# Mutations in a minibinder against a bacterial CENP-V/GFA domain-containing protein

The surface covered by the binder consisted of a group of β-strands with adjoining loops and helices, and it mixed aliphatic and aromatic side chains with polar and charged ones. It belonged to a bacterial CENP-V/GFA domain-containing protein, possibly represented here by a single domain. All structures and outcomes came from computation, and none was measured experimentally.

Target sequence: MVASISGSIQGDECIESYFFCQHCGVYTVEVYWDMFSGDEKASVHGPVSKAEGDAQVELIGQCSRPWDKKCRCPAHLSYFGESLD

Starting design: GEFSIDEEEFVRRFNEFFASLNSNDEDLKEIVKENRRLIIRIFYSVLREGGTGSPEVVEEAIDRVIEAVAPTVSSMEVIKLERILRKMAKEVL

Modelled complex:
Amino acid sequence: MVASISGSIQGDECIESYFFCQHCGVYTVEVYWDMFSGDEKASVHGPVSKAEGDAQVELIGQCSRPWDKKCRCPAHLSYFGESLD
Amino acid sequence: GEFSIDEEEFVRRFNEFFASLNSNDEDLKEIVKENRRLIIRIFYSVLREGGTGSPEVVEEAIDRVIEAVAPTVSSMEVIKLERILRKMAKEVL
Repeated sequence: MVASISGSIQGDECIESYFFCQHCGVYTVEVYWDMFSGDEKASVHGPVSKAEGDAQVELIGQCSRPWDKKCRCPAHLSYFGESLD
Repeated sequence: GEFSIDEEEFVRRFNEFFASLNSNDEDLKEIVKENRRLIIRIFYSVLREGGTGSPEVVEEAIDRVIEAVAPTVSSMEVIKLERILRKMAKEVL
């Protein structure tokens, strides 16, 4: 896992985790939802280009508390956009 | 809660929500614009058939929309679309 960022969206918690495949030269992204109802959902997305994945990892790296779903630093707001609580 | 919003009202609320977005993500905006009728049709159809706006029915609606759109967009766009559909559902319903 290269980077991970947590957010809250309308009371649902998400964790978006970035994995880089050295052999493939691309990222995969695991998206985990912990819903207010108590339900959980996980999905894996990819490929994400090295260039786009590196840009997201760099943005996440600007946050000192990427694990904090309640963080509203500029990096969190830029990453999640208008979705972020 | 029992689903009671008619299709015309759902369309109006959906369009208002997405028109109000201030996102700088022009690619996300274009995806929603190009797929607007498809998204509305699937979402409303699932809600109508489910008879409720319950979390389970909303999740099915989101899953069906993502399944329909995913072949035509990038993986990062899918991730962003899911996030915004969840926000839309909670604000519109």

The 93-residue binder lay on this surface mainly through helix 4, with further contacts from helix 3 and the loop after helix 1. Each round introduced mutations into the running best and was compared with it. Mutations always refer to the binder.

## Round 1: A19D/D63Y

With A19D/D63Y, the binder was predicted to bind more tightly, and this variant became the running best. Position 19, in helix 1, made no lasting contact before or after. In helix 3, Asp63 had formed a salt bridge with target Lys41, whereas Tyr63 had no regular partner. Binder Glu82 also lost its bridge to Lys41, while binder Arg86 was no longer near that like charge. The contacts offered no clear explanation for the gain.

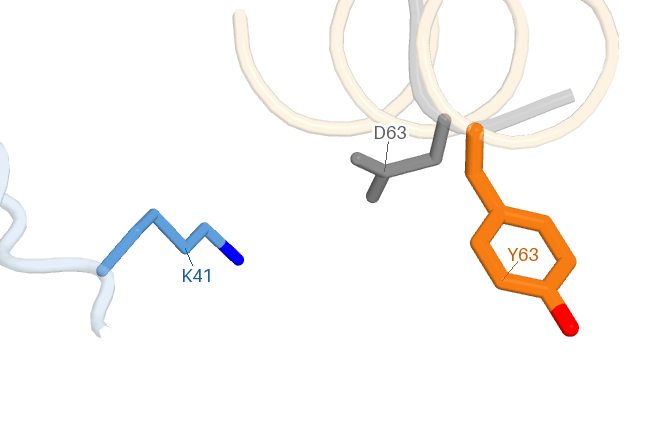
D63Y beside target Lys41, with the old side chain in gray, the new one in orange and the target in blue. Here and below, any dashes link polar atoms that lie close in one sampled model; a bond that most other predictions lack is treated as absent in the text.

## Round 2: R83E/R86K/E91Q

R83E/R86K/E91Q came out far behind in the prediction, with no reliable placement on the target. All were in helix 4. Arg83 had formed a salt bridge with target Glu16, hydrogen-bonded to the target's Tyr79 backbone and lain against its Ile9, Trp33 and Phe80. A glutamate facing Glu16 would plausibly be repelled, although Arg86's contact with target Trp33 and Glu91's hydrogen bond to target Gln10 were also at stake.

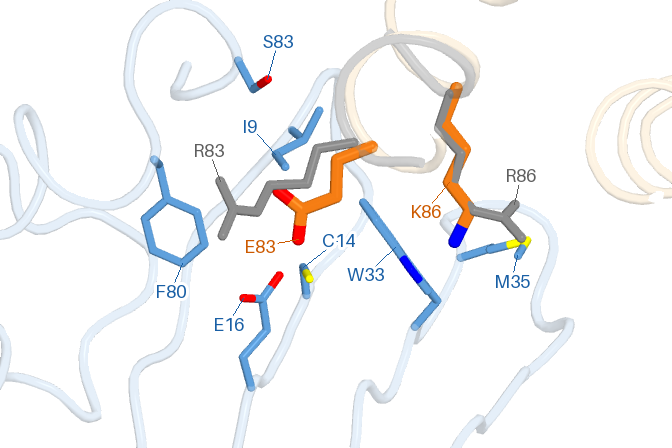
R83E/R86K overlaid on the earlier pose, near target Ile9, Glu16, Trp33 and Phe80.

## Round 3: N22G/R83K/R86Q/K90P

For N22G/R83K/R86Q/K90P, the modelled interaction became much weaker, and the pose was uncertain. Lys83 kept the charge but lacked arginine's flat, hydrogen-bonding guanidinium group. Pro90 could strain helix 4 and could not reproduce Lys90's salt bridge with target Asp12. The loop residue Asn22, which had touched target Glu82, changed along with Arg86, so no single cause could be assigned.

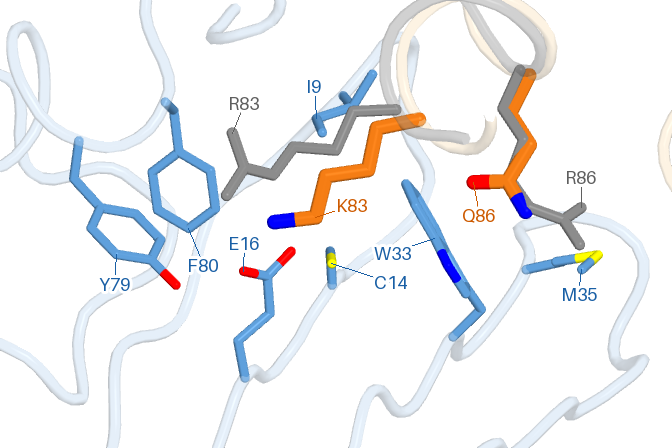
R83K/R86Q overlaid on the earlier pose, near target Glu16, Trp33, Tyr79 and Phe80.

## Round 4: E59D/R83Y/K90E/E91V

E59D/R83Y/K90E/E91V was predicted to diminish binding greatly. Tyr83 turned toward target Asp12 and Met35, leaving Glu16 without its salt bridge. Glu90 lost lysine's pairing with Asp12 and sat near the like charge of target Asp39, while Val91 lost hold of target Gln10. Asp59 gained a bridge to target Lys41, but removing positive charges from an acidic area probably cost more.

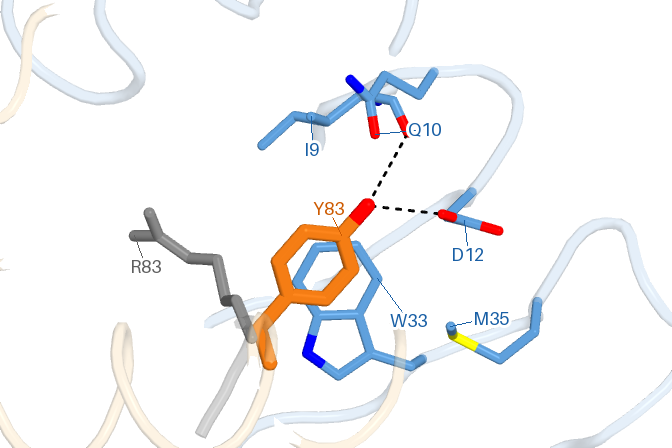
R83Y with target Ile9, Asp12, Trp33 and Met35, the old binder overlaid on the new pose.

## Round 5: I79R/R86Y

The I79R/R86Y variant was predicted to bind far more weakly. Ile79, in helix 4, had rested on target Val29, Val31 and His45. Arg79 kept those neighbors and reached target Glu16, but a charge was probably ill suited to this largely nonpolar patch. Tyr86 extended its position's contacts from target Trp33 to Ile9, Asp12 and Met35, while binder Ser75 lost touch with target Gly46.

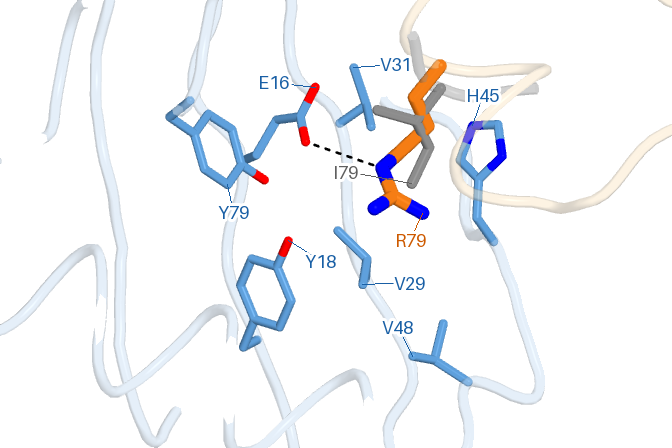
I79R among target Glu16, Val29, Val31 and His45.

## Round 6: L21F/R37E/V46T/M76L

L21F/R37E/V46T/M76L came out ahead in the prediction and became the running best. In the loop, Phe21 lay against target Glu82, which leucine had only grazed. Leu76, in helix 4, kept methionine's contacts with target Val48 and Gln56 but not Tyr18 or Glu52. Positions 37 and 46, in helix 2, stayed clear of the target. Binder Ser23 and Ile84 also made new contacts with target Glu82, so a better fit there may have contributed.

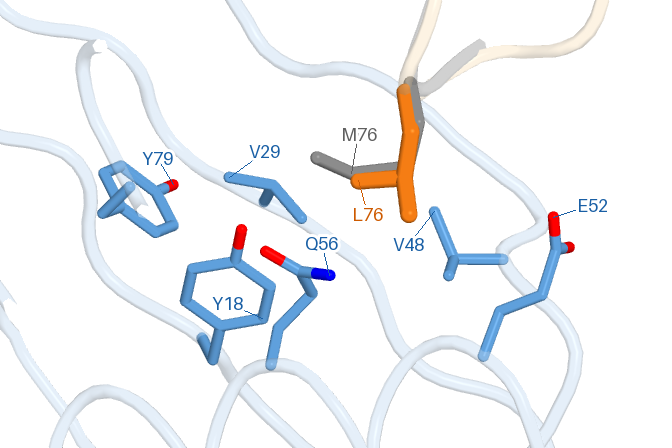
M76L near target Tyr18, Val48, Glu52 and Gln56.

## Round 7: N22K/R86Y

The modelled interaction weakened with N22K/R86Y. Lys22, like asparagine, only brushed target Glu82. Tyr86 added target Met35 and Phe36 to arginine's contact with Trp33. However, binder Phe21 and Ser23 let go of target Glu82, and binder Glu82 no longer lay against Trp33. These losses may have outweighed the added aromatic packing.

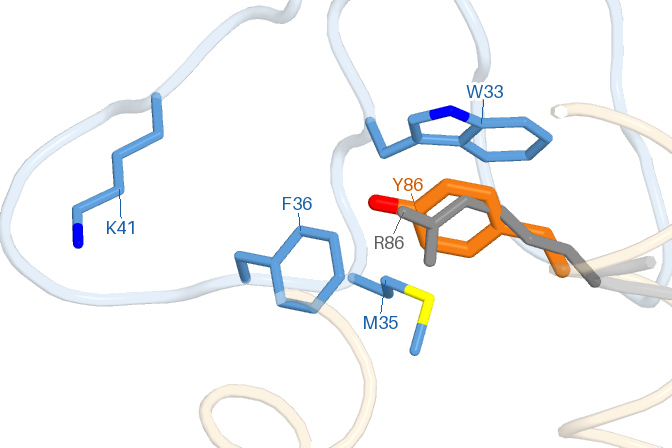
R86Y near target Trp33, Met35 and Phe36.

## Round 8: R83M/E91S

R83M/E91S was predicted to diminish binding. Ser91 preserved the hydrogen bond to target Gln10. Met83 still touched target Ile9, Trp33 and Phe80, but could form neither the Glu16 salt bridge nor the hydrogen bond to the target's Tyr79 backbone. This suggested that nonpolar bulk could replace only part of arginine's role.

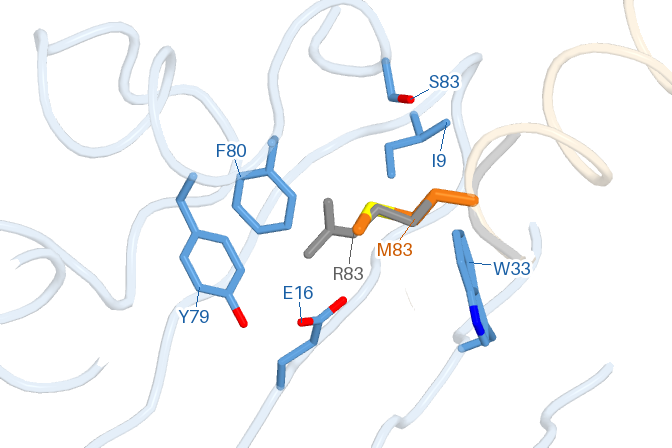
R83M among target Ile9, Glu16, Trp33 and Phe80.

## Round 9: N22K/I84V/R86Y

In the prediction, N22K/I84V/R86Y fell behind the running best. Lys22 again made little contact, and Tyr86 hydrogen-bonded to target Asp12 while lying against Trp33, Met35 and Phe36. The shorter Val84, in helix 4, lost isoleucine's contact with target Glu82, as did binder Phe21. As in round 7, a looser hold on that target loop may have been responsible.

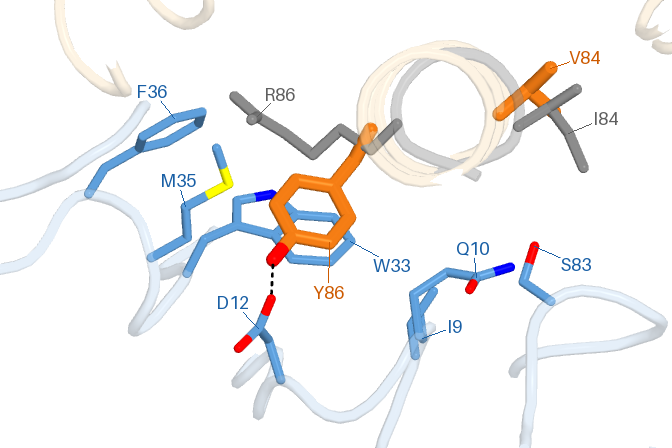
R86Y/I84V with target Asp12, Trp33, Met35, Phe36 and Ser83.

## Round 10: V11T/E91R

V11T/E91R left predicted binding essentially unchanged, and the running best was retained. Position 11, in helix 1, remained away from the target. Arg91 only skimmed target Gln10, to which glutamate had hydrogen-bonded, and binder Arg83 lost its bond to the target's Tyr79 backbone. Neither hydrogen bond therefore appeared essential.

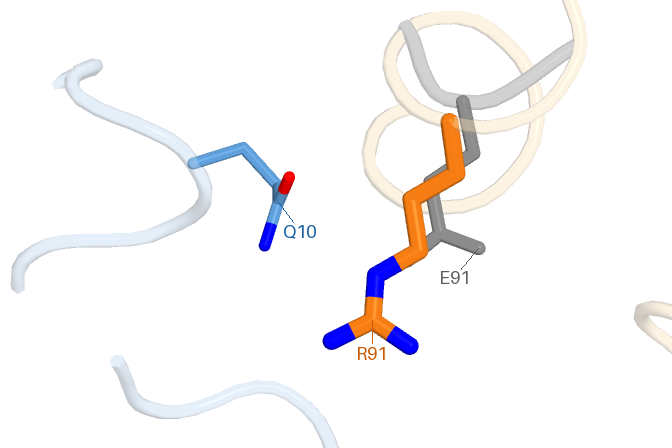
E91R beside target Gln10.

## Round 11: L76F/E77Q/V78I/E82Q

With L76F/E77Q/V78I/E82Q, all in helix 4, the modelled interaction became much weaker. Phe76 kept target Gln56 but lost Val48, perhaps because its rigid ring fitted less well than leucine. Gln82 lost glutamate's hydrogen bond and packing with target Trp33, making only glancing contacts. Position 77 still had no partner, and position 78 still just brushed target His45.

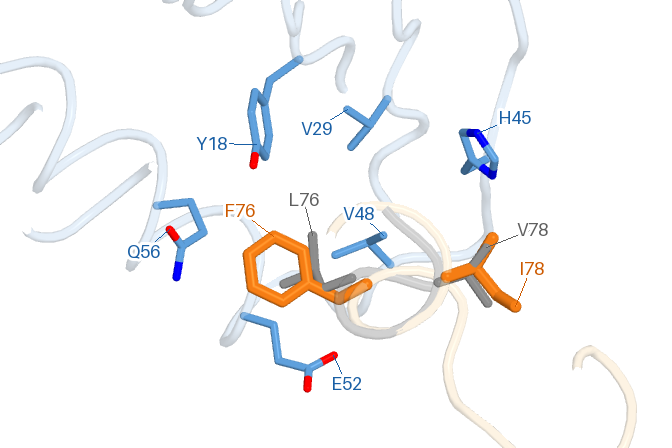
L76F/V78I near target His45, Val48, Glu52 and Gln56.

## Round 12: P55S/S75A

P55S/S75A came out level in the prediction and was not carried forward. In helix 3, Ser55 hydrogen-bonded to target Asp39, which proline had scarcely reached. In helix 4, Ala75 lost serine's hydrogen bonds to the backbone of target Gly46 and Pro47 but nestled against His45 and Gly46. The changes may have offset each other, or each may have mattered little.

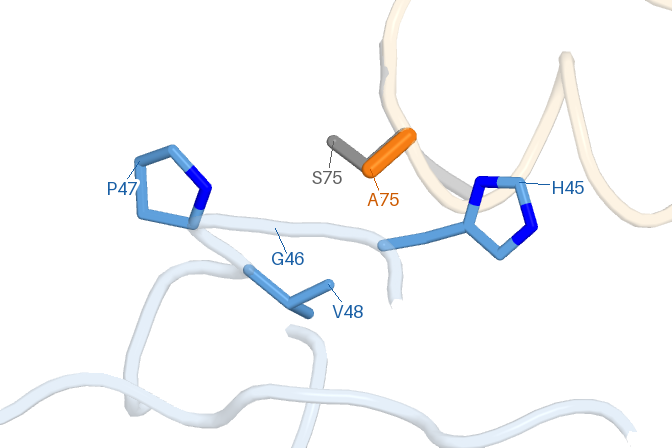
S75A against target His45, Gly46 and Pro47.

## Round 13: E59N/S75T/K90L

The binder carrying E59N/S75T/K90L was predicted to bind more weakly. Asn59 kept the contact with target Lys41. The branched Thr75 touched target His45 and Val48 and retained the Pro47 hydrogen bond, but lost Gly46. Leu90 still lay against target Gln10 but gave up lysine's hydrogen bond to its backbone and the salt bridge with target Asp12, a plausible cost.

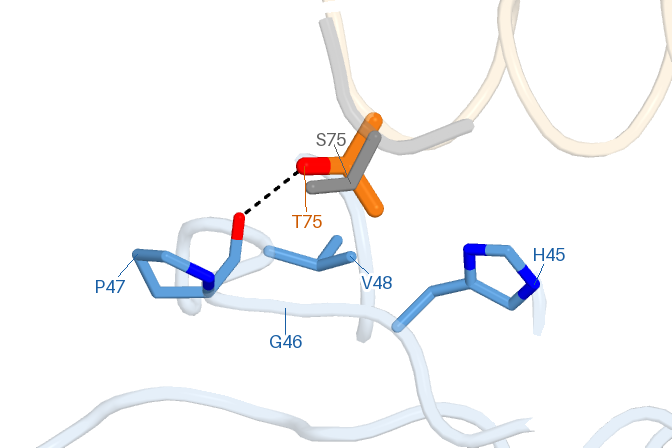
S75T near target His45, Gly46, Pro47 and Val48.

## Round 14: I79V/R83W

A large drop in predicted binding followed I79V/R83W. Val79, a carbon shorter than isoleucine, no longer reached target Val29. Trp83 kept arginine's packing partners and hydrogen-bonded to target Glu16, but supplied no countercharge. Binder Phe21, Ser23 and Ile84 all lost target Glu82, suggesting that the bulky indole may have disturbed the neighboring fit.

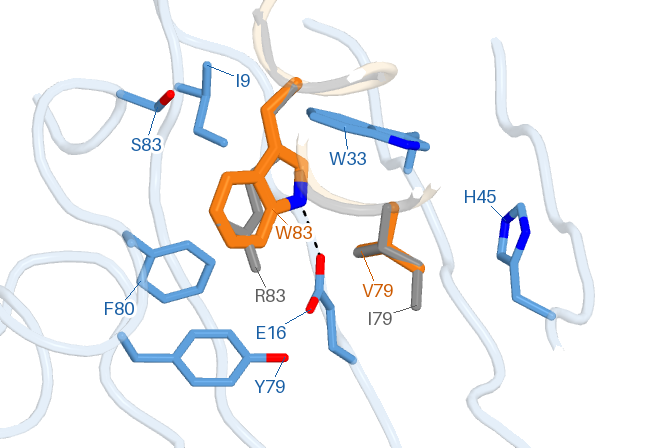
R83W/I79V with target Ile9, Glu16, Trp33, His45 and Phe80.

## Round 15: P55R/L76T/E91N

P55R/L76T/E91N weakened the modelled interaction. Arg55 gained a salt bridge with target Asp39, while Asn91 kept only marginal contact with target Gln10. Thr76 hydrogen-bonded to target Glu52 but abandoned leucine's packing against Val48 and Gln56. The new polar contacts probably did not compensate for that lost cover.

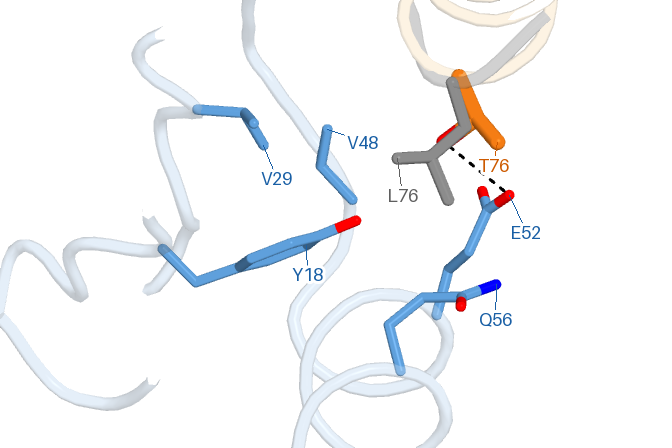
L76T near target Val48, Glu52 and Gln56.

## Round 16: S23G/L76A/I79T/K90Q

S23G/L76A/I79T/K90Q finished far behind in the prediction, and no dependable pose emerged. Ala76 and Thr79 reduced the hydrophobic side chains that had covered target Val48, Val29 and Val31. Gly23 removed the hydroxyl of a serine that had bonded to target Glu82, and Gln90 removed the charge paired with target Asp12. Several anchors were probably weakened together.

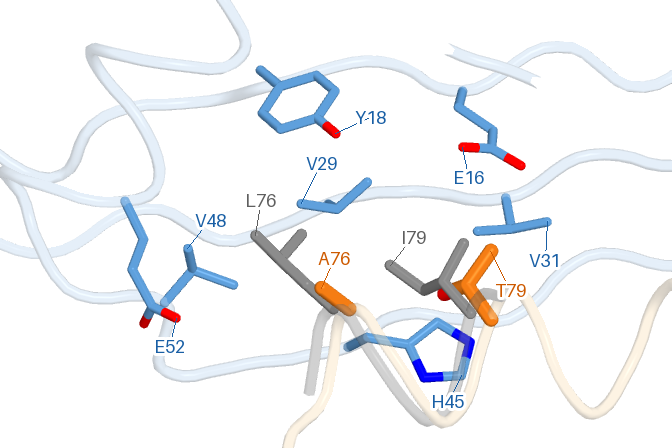
I79T/L76A overlaid on the earlier pose, near target Val29, Val31, His45 and Val48.

## Round 17: I42T/A61G/I84A/R86Y

I42T/A61G/I84A/R86Y was predicted to bind more weakly. Tyr86 again engaged target Asp12, Trp33 and Met35, and binder Glu82 gained hydrogen bonds to target Ser43 and His45. Ala84, however, lost isoleucine's contact with target Glu82. Positions 42 and 61 made no lasting target contact, but threonine and glycine might have destabilized helices 2 and 3.

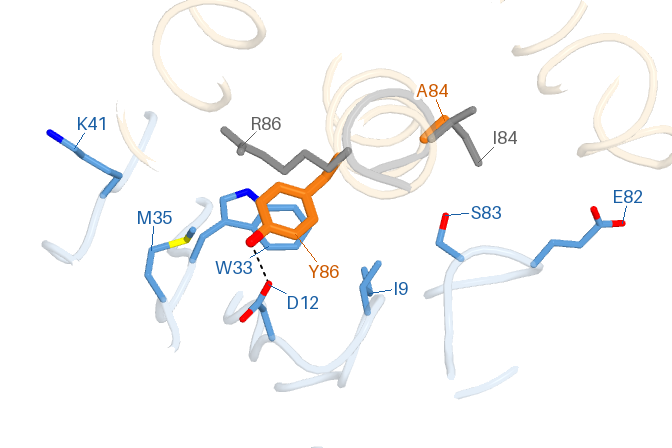
R86Y/I84A with target Asp12, Trp33, Met35 and Glu82.

## Round 18: F21Y/E82L/K90F/E91S

Predicted binding diminished with F21Y/E82L/K90F/E91S. Leu82 touched target Val31 and His45 but could not replace glutamate's hydrogen bond to Trp33. Phe90 lost the salt bridge with target Asp12, Ser91 lost target Gln10, and Tyr21 largely withdrew from target Glu82. Nonpolar side chains at 82 and 90 appeared to leave polar partners unsatisfied, although neither was tested alone.

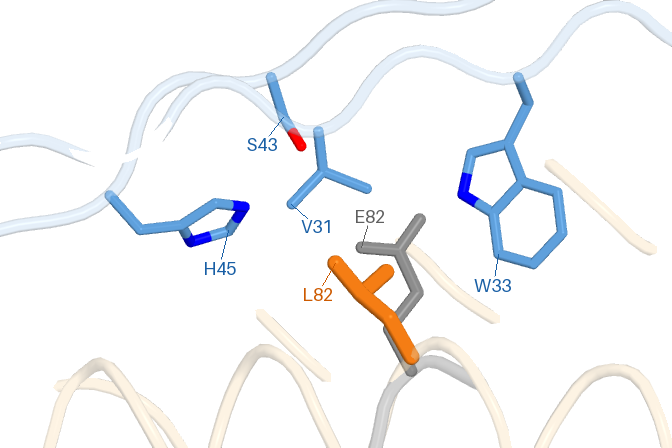
E82L among target Val31, Trp33, Ser43 and His45.

## Round 19: E59M/E82Q/R86Y

The modelled interaction grew stronger with E59M/E82Q/R86Y, which became the running best. Met59 added target Trp33 and Met35 to glutamate's contact with Lys41. Tyr86 covered the same nonpolar pair and hydrogen-bonded to target Asp12. Gln82 kept the Trp33 hydrogen bond, added bonds to target Ser43 and His45, and touched Val31. E82Q and R86Y had each appeared in variants that fell behind, so their value probably depended on context, perhaps on Met59 completing the packing around Trp33.

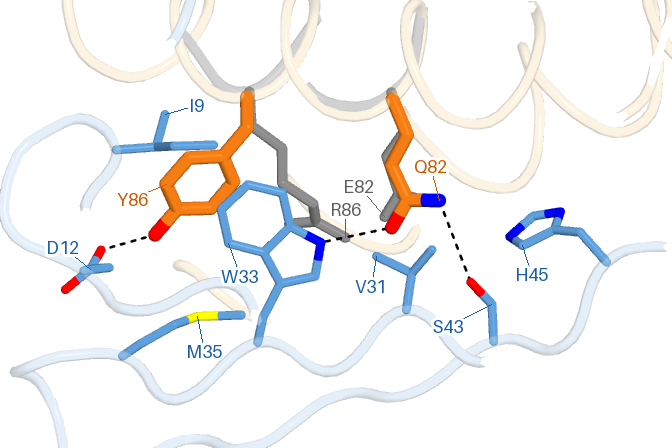
E82Q/R86Y with target Asp12, Val31, Trp33, Met35, Ser43 and His45.

## The final design

The best design overall, from round 19, combined the mutations of rounds 1, 6 and 19. It was predicted to bind far more tightly than the starting design, with a confidently modelled interface.

Final design: GEFSIDEEEFVRRFNEFFDSFNSNDEDLKEIVKENRELIIRIFYSTLREGGTGSPEVVMEAIYRVIEAVAPTVSSLEVIKLQRILYKMAKEVL

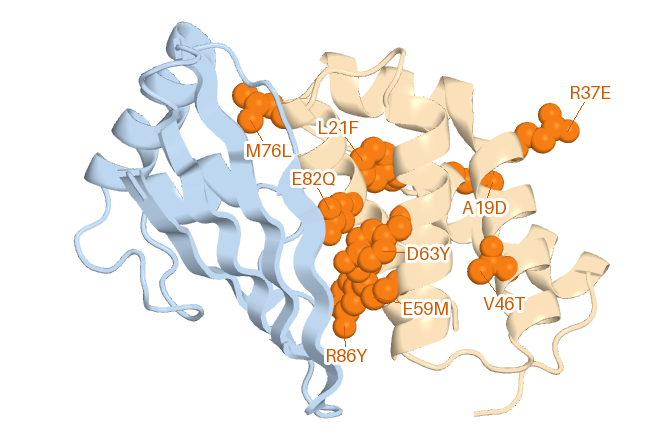
The final complex, with the target in pale blue, the binder in pale orange and side chains that differ from the start as orange spheres.

## What this target wants from a binder

Because mutations came in groups, these preferences were inferred from patterns across rounds. The predictions favored an interface built on helix 4, with Arg83 paired to target Glu16 and Ile79 covering target Val29, Val31 and His45. Every variant replacing either fell behind. They also favored a medium-sized hydrophobic residue such as Leu76 against target Val48, and a positive Lys90 beside target Asp12.

Around target Trp33 and Met35, the preferred arrangement combined the nonpolar Met59, the aromatic Tyr86 and the hydrogen-bonding Gln82. At the edge, Phe21, Ser23 and Ile84 held target Glu82. Position 75 appeared to tolerate serine or alanine, and position 91 either charge.

The predictions argued against losing the arginine at 83 or the charge at 90, putting charged or smaller residues at 79, and placing small or aromatic ones at 76. New salt bridges or hydrogen bonds alone did not ensure tighter predicted binding.